The target was a VOC domain-containing protein.

Target sequence: MKRLWTIIGVDDVATSFRWYQTLLGLPPSQPAHDDFGQILDGDGTVLLCLHAWGEHDHPSLHSPAHATPGNGLLLFFRIDDFDAALERARTLVPVLDAEPGINPNTGTAEFALSDPDGYRVMISAQ

Starting antibody Fv, numbered sequentially along each chain: VH: EVQLVESGGGLVQPGGSLRLSCAASGYSISSRPIHWVRQAPGKGLEWVGYNYAGEGETNYNEKFKGRFTISSDKSKNTAYLQMNSLRAEDTAVYYCSRLGTGGKLDYWGQGTLVTVSS VL: DIQMTQSPSSLSASVGDRVTITCRASQAIDRLLAWYQQKPGKAPKLLIYSAYYLRTGVPSRFSGSGSGTDFTLTISSLQPEDFATYYCQESEDYPYTFGQGTKVEIK

In silico complex, binder last:
């Protein structure tokens, strides 16, 4: 078995933690630490890890010196409650980066938004 | 709680020098850049430059290059703005602030007044 | 350098009014725009970042919108404590530039 832990640098772990829990329709909870939190699916699968910026063993997480972190990164979530996720997303942002539409290559609905730190997030129906 | 406290402002004659300090608490200056912003009396905000102690990076508004030097001391958790060859138009309140993602300045000190006058 | 133009330069309004302040960038800045409130004798205080995200603790009567070059700060129901000067700030490129400010006076 192989598992992926994607870790992104953020300004405020608690803020991003609530943002992703809301977006993904997950039960409210607190991050395990002030500077680190894991977004878990219902089966315990790690969906995303959030780490505060700072000097530590991971140089790629040291500083928000660049205005748009995550160039070349897309956080793409495929979910089973797409319409509900869309409604939750509209409570998080006043405007989506991309309104819902059908991807002609997959036949599935998708939309996009930006998280509090500017990471591009896409949500797709399964 | 993140706090930034500026000090070292005062009255100085034209051509003089002054060193401002920005003491940080509640976080390490190695984790986020410190930016300097000034405000002349009755005027708007003007970006001076930044220092990032964690990577030793410094950047300046070209307007001040050669006269102002921004530095830091990690062991004191303090950033510095050294101002040389001061002019009357450098009279302002000088603020330090912490950088967040997207270029926002999320915490500010109270400011320290520099007056350049004969 | 990017130029940021705010309008109006000042306004007077009554408690409960809806107030709108605009900011225009001289070139596209995506959503890399923050709004600050400054009261007399005090440091600026971050209200909104990335055009529309409210900083934690900022009252919900404040909102931001816009992308590209045209941005708006709205106060949906002006309160006495909202008497202040408001600044926008771009972060697309150094030097960071601020708008000239909008002074909001309670009538």
């Amino acid at each position: 078995m192989k598992r992926l832990w994607t870790i992104i640098g953020v300004d405020d772990v608690a803020t991003s933690f609530r943002w992703y829990q809301t977006l993904l329709g997950l039960p409210p909870s607190q991050p395990a630490h002030d500077d680190f939190g894991q977004i878990l699916d219902g089966d315990g699968t790690v969906l995303l890890c959030l780490h505060a910026w700072g000097e530590h063993d991971h140089p790629s997480l040291h500083s928000p010196a660049h205005a748009t972190p995550g160039n070349g990164l897309l956080l793409f979530f495929r979910i089973d409650d797409f319409d509900a996720a869309l409604e939750r997303a509209r409570t998080l942002v006043p405007v989506l980066d991309a309104e819902p539409g059908i991807n002609p290559n997959t036949g599935t609905a998708e939309f996009a938004l930006s998280d509090p730190d500017g990471y591009r997030v896409m949500i797709s129906a399964q | 709680e993140v706090q930034l406290v500026e000090s070292g402002g005062g009255l100085v004659q034209p051509g003089g020098s002054l060193r401002l300090s920005c003491a940080a608490s509640g976080y390490s200056i190695s984790s986020r850049p410190i930016h300097w912003v000034r405000q002349a009396p009755g005027k708007g905000l003007e970006w001076v430059g930044y220092n990032y102690a964690g990577e030793g990076e410094t950047n300046y508004n070209e307007k001040f290059k050669g006269r102002f030097t921004i530095s830091s001391d990690k062991s004191k958790n303090t950033a510095y703005l050294q101002m040389n060859s001061l002019r009357a138009e450098d009279t302002a309140v000088y603020y330090c602030s912490r950088l967040g993602t997207g270029g926002k300045l999320d915490y500010w000190g109270q400011g320290t007044l520099v007056t350049v006058s004969s | 350098d990017i130029q940021m133009t705010q309008s109006p330069s000042s306004l007077s309004a009554s408690v409960g009014d809806r107030v709108t302040i605009t900011c225009r960038a001289s070139q596209a800045i995506d959503r890399l725009l923050a709004w600050y409130q400054q009261k007399p004798g005090k440091a600026p205080k971050l209200l909104i970042y990335s055009a529309y995200y409210l900083r934690t603790g900022v009252p919900s009567r404040f909102s931001g919108s816009g992308s590209g070059t045209d941005f708006t700060l709205t106060i949906s129901s002006l309160q006495p404590e909202d008497f202040a000067t408001y600044y926008c700030q771009e972060s697309e490129d150094y030097p960071y530039t601020f708008g000239q400010g909008t002074k909001v006076e309670i009538k």

All structures and effects described here were computed, and none was confirmed by experiment.

Applying heavy-chain G100T to the starting design, the first incumbent, sent predicted binding sharply down. Gly100, in CDR-H3, had only grazed the target's Asp11 and Pro64, and with threonine the complex could not be modelled reliably. The loop may need glycine's small size or backbone freedom here.

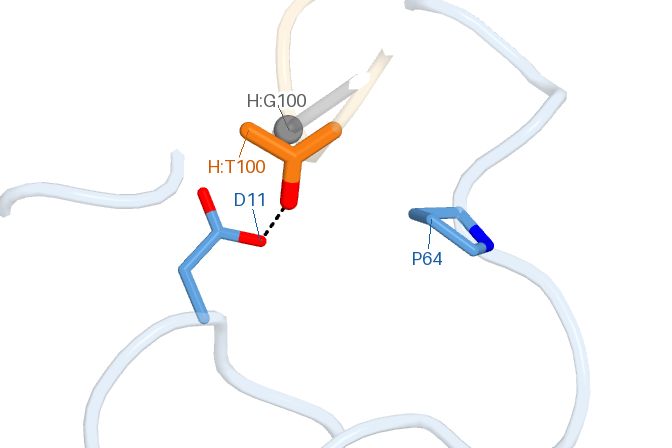
Heavy-chain G100T is shown near Asp11 and Pro64, with the old side chain gray, the new one orange and target residues blue. Throughout, dashed lines are the polar contacts of just the one model drawn; a bond that most other predictions lack is treated as absent in the text.

The light-chain Y53G edit greatly decreased predicted affinity. In CDR-L2, Tyr53 had hydrogen-bonded to the target's Trp19 and the backbone of Ser114 while lying against Asp115 and Pro116. Glycine removed both the ring and its hydroxyl, and no dependable binding arrangement emerged.

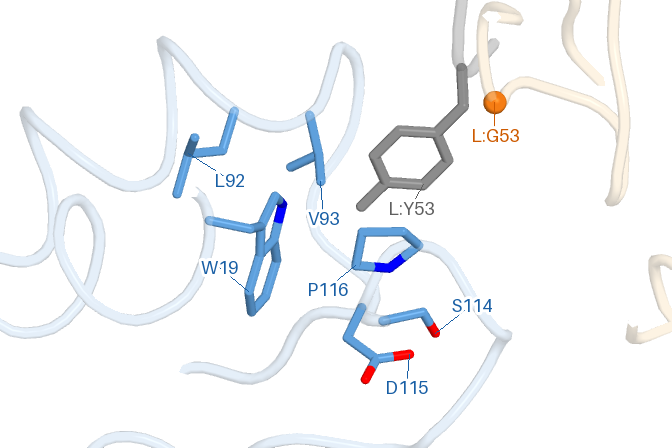
Light-chain Y53G is shown with the target's Trp19, Ser114, Asp115 and Pro116.

The heavy-chain R32K variant was predicted to bind more loosely than the incumbent. Arg32, in CDR-H1, had formed a salt bridge with the target's Asp11, hydrogen-bonded to its backbone and rested against it and Pro64. Lysine kept the salt bridge and touched the target's Trp53, but lost the backbone bond and Pro64. Heavy-chain Gly102 also lost its backbone bond to the target's Ala67. Charge alone apparently could not replace arginine's broad, hydrogen-bonding guanidinium group.

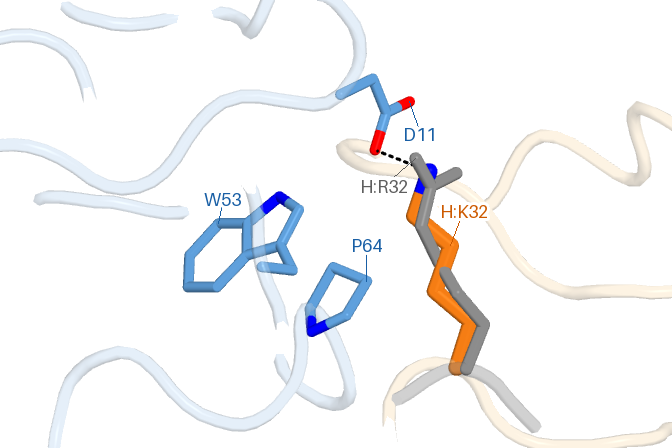
Heavy-chain R32K is shown with the target's Asp11, Trp53 and Pro64.

With light-chain R31K, the modelled complex was about as stable as before. Lysine preserved this CDR-L1 position's salt bridge to the target's Asp97 and added a hydrogen bond to Ser114. Either positive side chain seemed adequate, and the incumbent kept arginine.

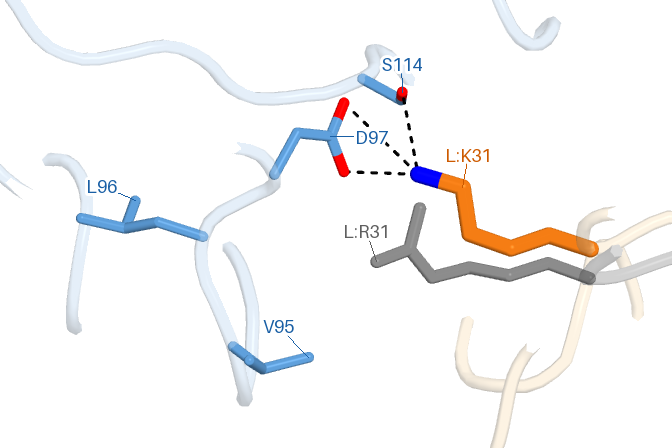
Light-chain R31K is shown with the target's Asp97 and Ser114.

When heavy-chain T101V was applied, predicted binding fell steeply. Thr101, in CDR-H3, had hydrogen-bonded to the target's Asp11, Trp53 and Asp117 and nestled against Pro69, and the valine variant gave no trustworthy complex. Valine has nearly the same shape but a methyl in place of the hydroxyl, suggesting that this acidic site needed a hydrogen-bonding partner.

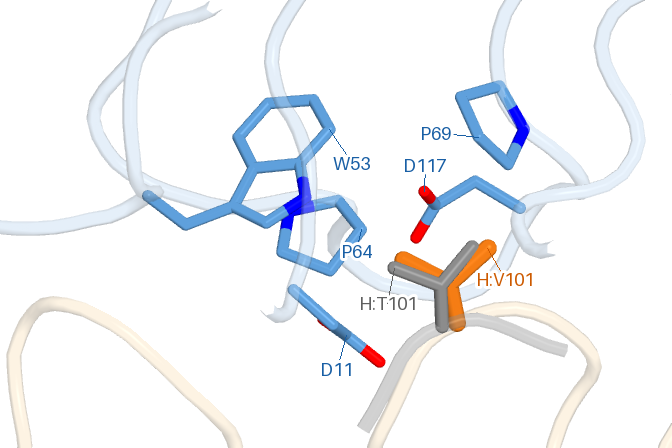
Heavy-chain T101V is shown with the target's Asp11, Trp53, Pro69 and Asp117.

Heavy-chain R32N lowered the binder's predicted affinity. Asparagine is neutral and short, so it could not reproduce arginine's salt bridge to the target's Asp11, although the modelled complex was too uncertain to show what it did instead. Together with the lysine result, this suggested that arginine's charge, reach and shape mattered as a package.

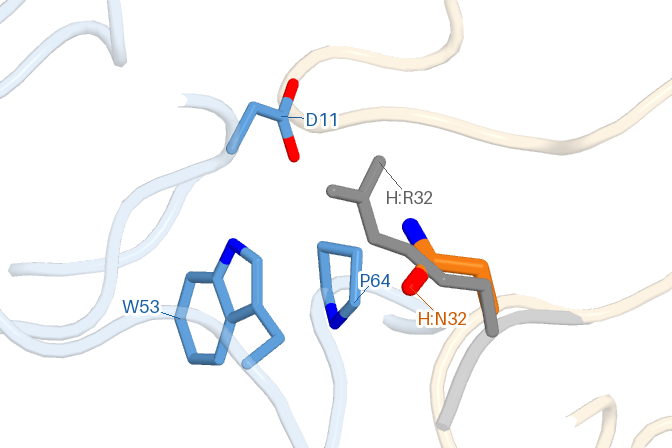
Heavy-chain R32N is shown with the target's Asp11, Trp53 and Pro64.

The heavy-chain G100P variant was expected to bind far more weakly than the incumbent. Proline, like threonine, left no reliable arrangement where glycine had brushed the target's Asp11 and Pro64. Both replacements add bulk and restrict the backbone, which could have displaced the neighboring heavy-chain Thr101.

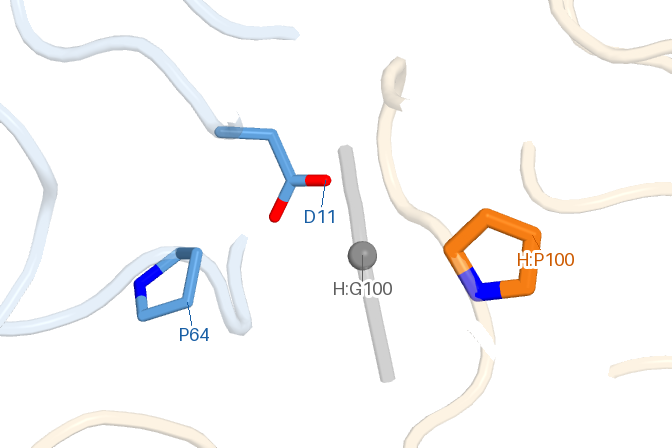
Heavy-chain G100P is shown with the target's Asp11 and Pro64.

Once the binder acquired light-chain Y53F, the predicted complex was much less stable. Phenylalanine retained the ring that had lain against the target's Asp115 and Pro116, yet no convincing binding geometry was found. Only the hydroxyl had been removed, which pointed to the hydrogen bonds with Trp19 and Ser114 as central to tyrosine's role.

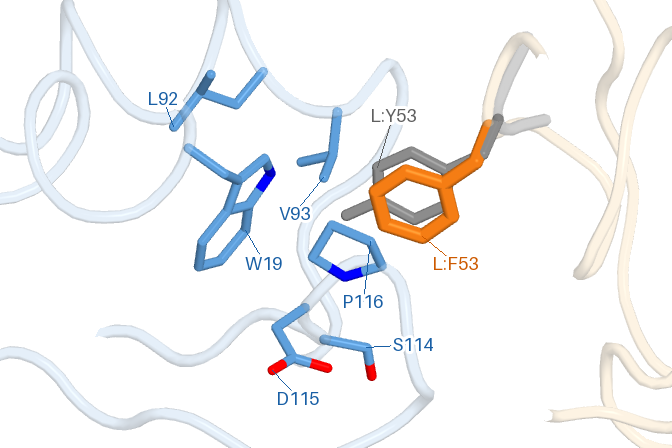
Light-chain Y53F is shown with the target's Trp19, Ser114, Asp115 and Pro116.

Applying heavy-chain Y52L left predicted binding essentially flat. Tyr52, in CDR-H2, had leaned on the target's Ser63, whereas leucine hardly reached it, and heavy-chain Lys74 gained a salt bridge to the target's Glu55. The ring's contact was either dispensable or offset by that gain, and the edit was not kept.

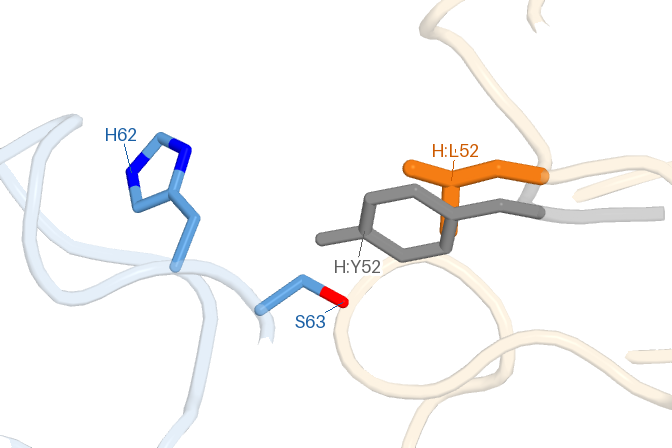
Heavy-chain Y52L is shown with the target's His62 and Ser63.

The heavy-chain Y52N edit increased predicted affinity, and this variant became the incumbent. Asparagine only skimmed the target's Ser63, but light-chain Tyr94 and Tyr96 now settled against the target's His66, while heavy-chain Gly102 lost its bond to Ala67. Since leucine had brought no gain, removing the ring was probably not enough. A small polar residue may have suited this polar loop better and let the antibody sit differently.

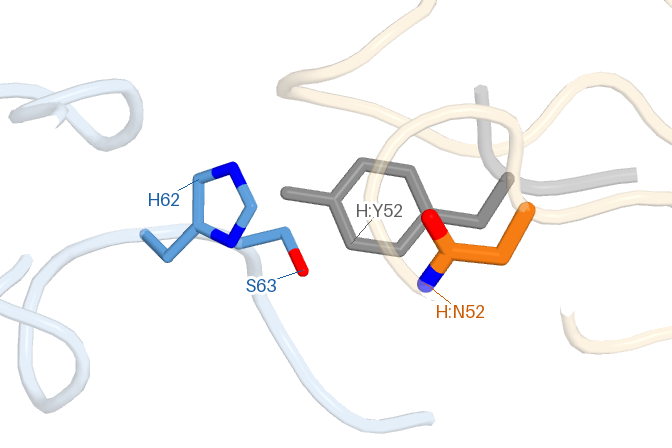
Heavy-chain Y52N is shown with the target's His62 and Ser63.

Built on the Asn52 incumbent, the heavy-chain E55Y variant was predicted to bind about equally well. This CDR-H2 glutamate had hydrogen-bonded to the target's His62, while tyrosine made only glancing contact with Ser63. Light-chain Arg31 also lost a hydrogen bond that it made to the target's Ser114 in the incumbent. Neither bond appeared decisive, and glutamate stayed.

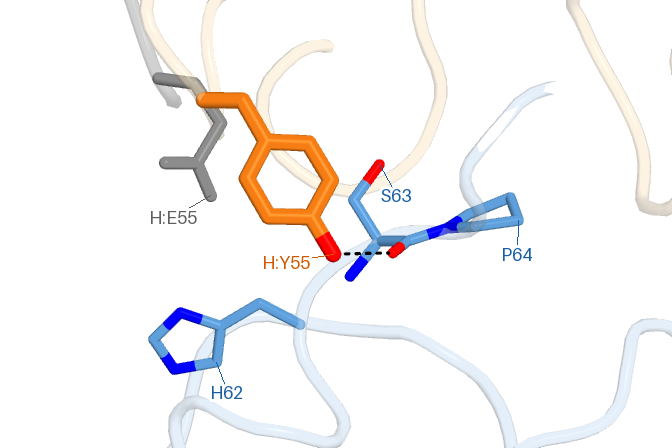
Heavy-chain E55Y is shown with the target's His62, Ser63 and Pro64.

With heavy-chain K104H, the modelled complex became less stable. Lys104, in CDR-H3, had formed a salt bridge with the target's Asp11, and the mostly neutral histidine offered only a hydrogen bond. Light-chain Tyr96 also left the target's His66. New contacts from heavy-chain Arg32 and Asn52, to the target's Trp53 and Ser63 respectively, did not compensate, suggesting that a full positive charge mattered beside Asp11.

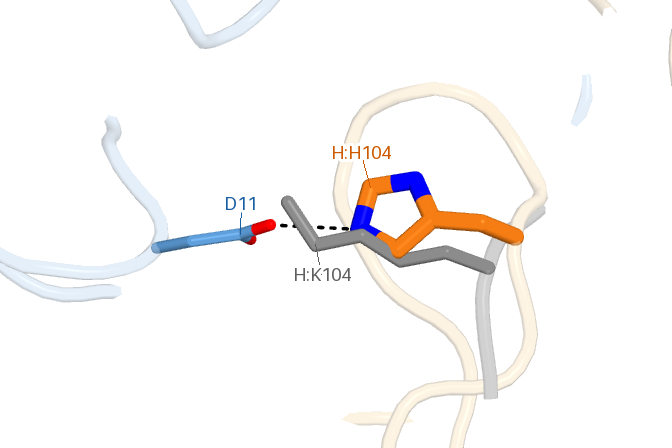
Heavy-chain K104H is shown with the target's Asp11.

When light-chain R31K was applied again, now alongside heavy-chain Asn52, predicted binding held level. Arginine and lysine each made a salt bridge to the target's Asp97 and a hydrogen bond to Ser114, so they seemed interchangeable. Heavy-chain Arg32 and Asn52 gained contacts with the target's Trp53 and Ser63 to no evident benefit, and arginine was retained.

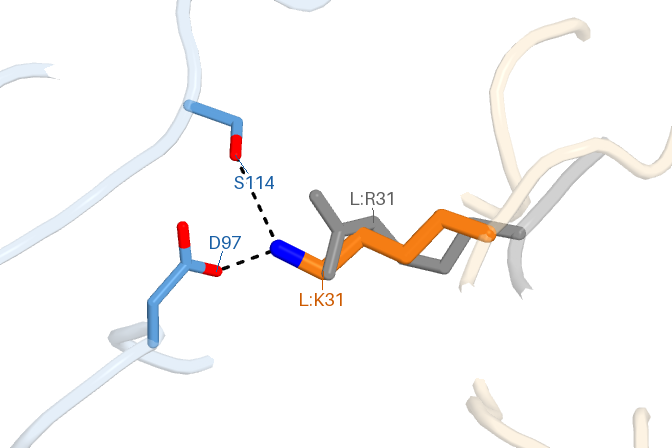
Light-chain R31K is shown with the target's Asp97 and Ser114.

Heavy-chain L99G raised predicted affinity and joined Y52N in a new incumbent. Leu99, in CDR-H3, had scarcely touched the target's Pro64, and glycine made no lasting contact. Elsewhere, heavy-chain Ser31 came against the target's Trp53, and heavy-chain Asn52 and Glu55 both hydrogen-bonded to Ser63. Heavy-chain Thr101 gave up its bond to Trp53, light-chain Arg31 its bond to Ser114, and light-chain Tyr94 its contact with His66. Shedding a little-used side chain may have let the loops settle better, though this mixed exchange revealed no single cause.

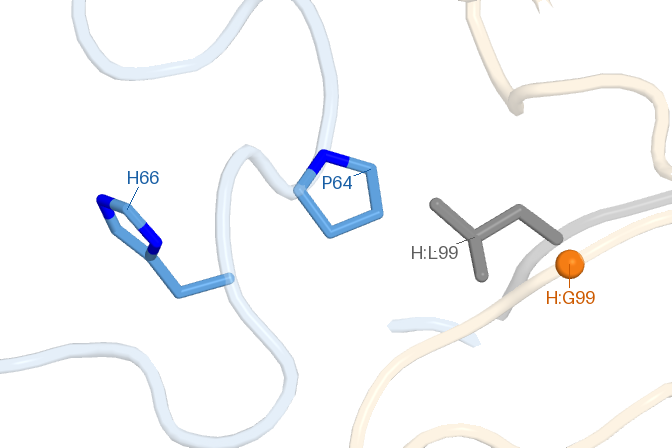
Heavy-chain L99G is shown with the target's Pro64 and His66.

The heavy-chain G103L variant was predicted to be a looser binder than this incumbent. Gly103, in CDR-H3, had lain just within reach of the target's Ala67. Leucine pressed against His66, and heavy-chain Pro33 gained contact with the target's Pro64. These added contacts did not explain the decline, which may instead have reflected strain in the loop.

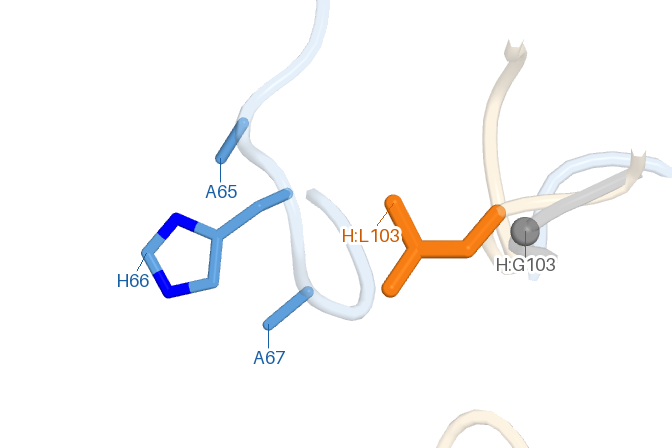
Heavy-chain G103L is shown with the target's Ala65, His66 and Ala67.

After light-chain E92R, the computed complex was roughly as stable as before. Neither glutamate nor arginine at this CDR-L3 position made persistent contact with the target. Reversing a charge with no close partner apparently mattered little, and the edit was dropped.

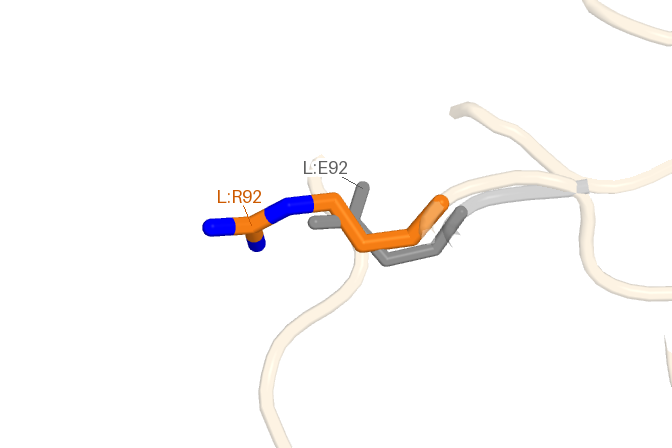
Light-chain E92R is shown with no target residue close enough to be drawn.

Applying light-chain Y52F left predicted binding about unchanged, so the incumbent stood. Both rings at this CDR-L2 position lay against the target's Val93 and Pro94. This nonpolar patch seemed to need no hydroxyl, in contrast to the site of the neighboring light-chain Tyr53.

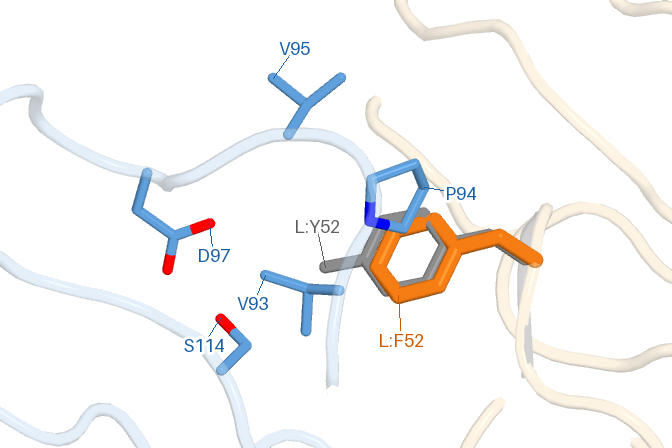
Light-chain Y52F is shown with the target's Val93, Pro94 and Val95.

The best design carried heavy-chain Y52N and L99G. It was predicted to bind far better than the starting antibody, and its interface was modelled with confidence.

Final sequence: VH: EVQLVESGGGLVQPGGSLRLSCAASGYSISSRPIHWVRQAPGKGLEWVGYNNAGEGETNYNEKFKGRFTISSDKSKNTAYLQMNSLRAEDTAVYYCSRGGTGGKLDYWGQGTLVTVSS VL: DIQMTQSPSSLSASVGDRVTITCRASQAIDRLLAWYQQKPGKAPKLLIYSAYYLRTGVPSRFSGSGSGTDFTLTISSLQPEDFATYYCQESEDYPYTFGQGTKVEIK

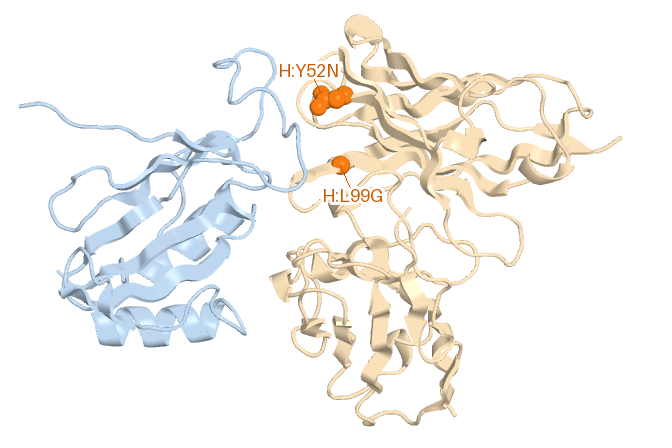
The whole final complex is shown with the target pale blue, the binder pale orange and the side chains that differ from the start as orange spheres.

Taken together, the predictions favored a binder that surrounded the target's Asp11 with positive charge and hydrogen bonds. That meant arginine at heavy-chain 32, lysine at heavy-chain 104, and threonine at heavy-chain 101, which also bonded to the target's Asp117. They favored a second anchor in light-chain Tyr53, with its ring against the target's Asp115 and Pro116 and its hydroxyl available to Trp19 and the Ser114 backbone.

Around these anchors, the predictions preferred glycine at heavy-chain 99, 100 and 103, and a small polar asparagine at heavy-chain 52 facing the target's Ser63. They accepted arginine or lysine at light-chain 31 opposite the target's Asp97, and tyrosine or phenylalanine at light-chain 52 over Val93 and Pro94. Heavy-chain 55 and light-chain 92 each tolerated the one replacement tried.

The edits to avoid, according to the predictions, were those that removed an anchoring hydroxyl, replaced the basic residues beside the target's Asp11, or added bulk at the CDR-H3 glycines, even when that bulk created new contacts.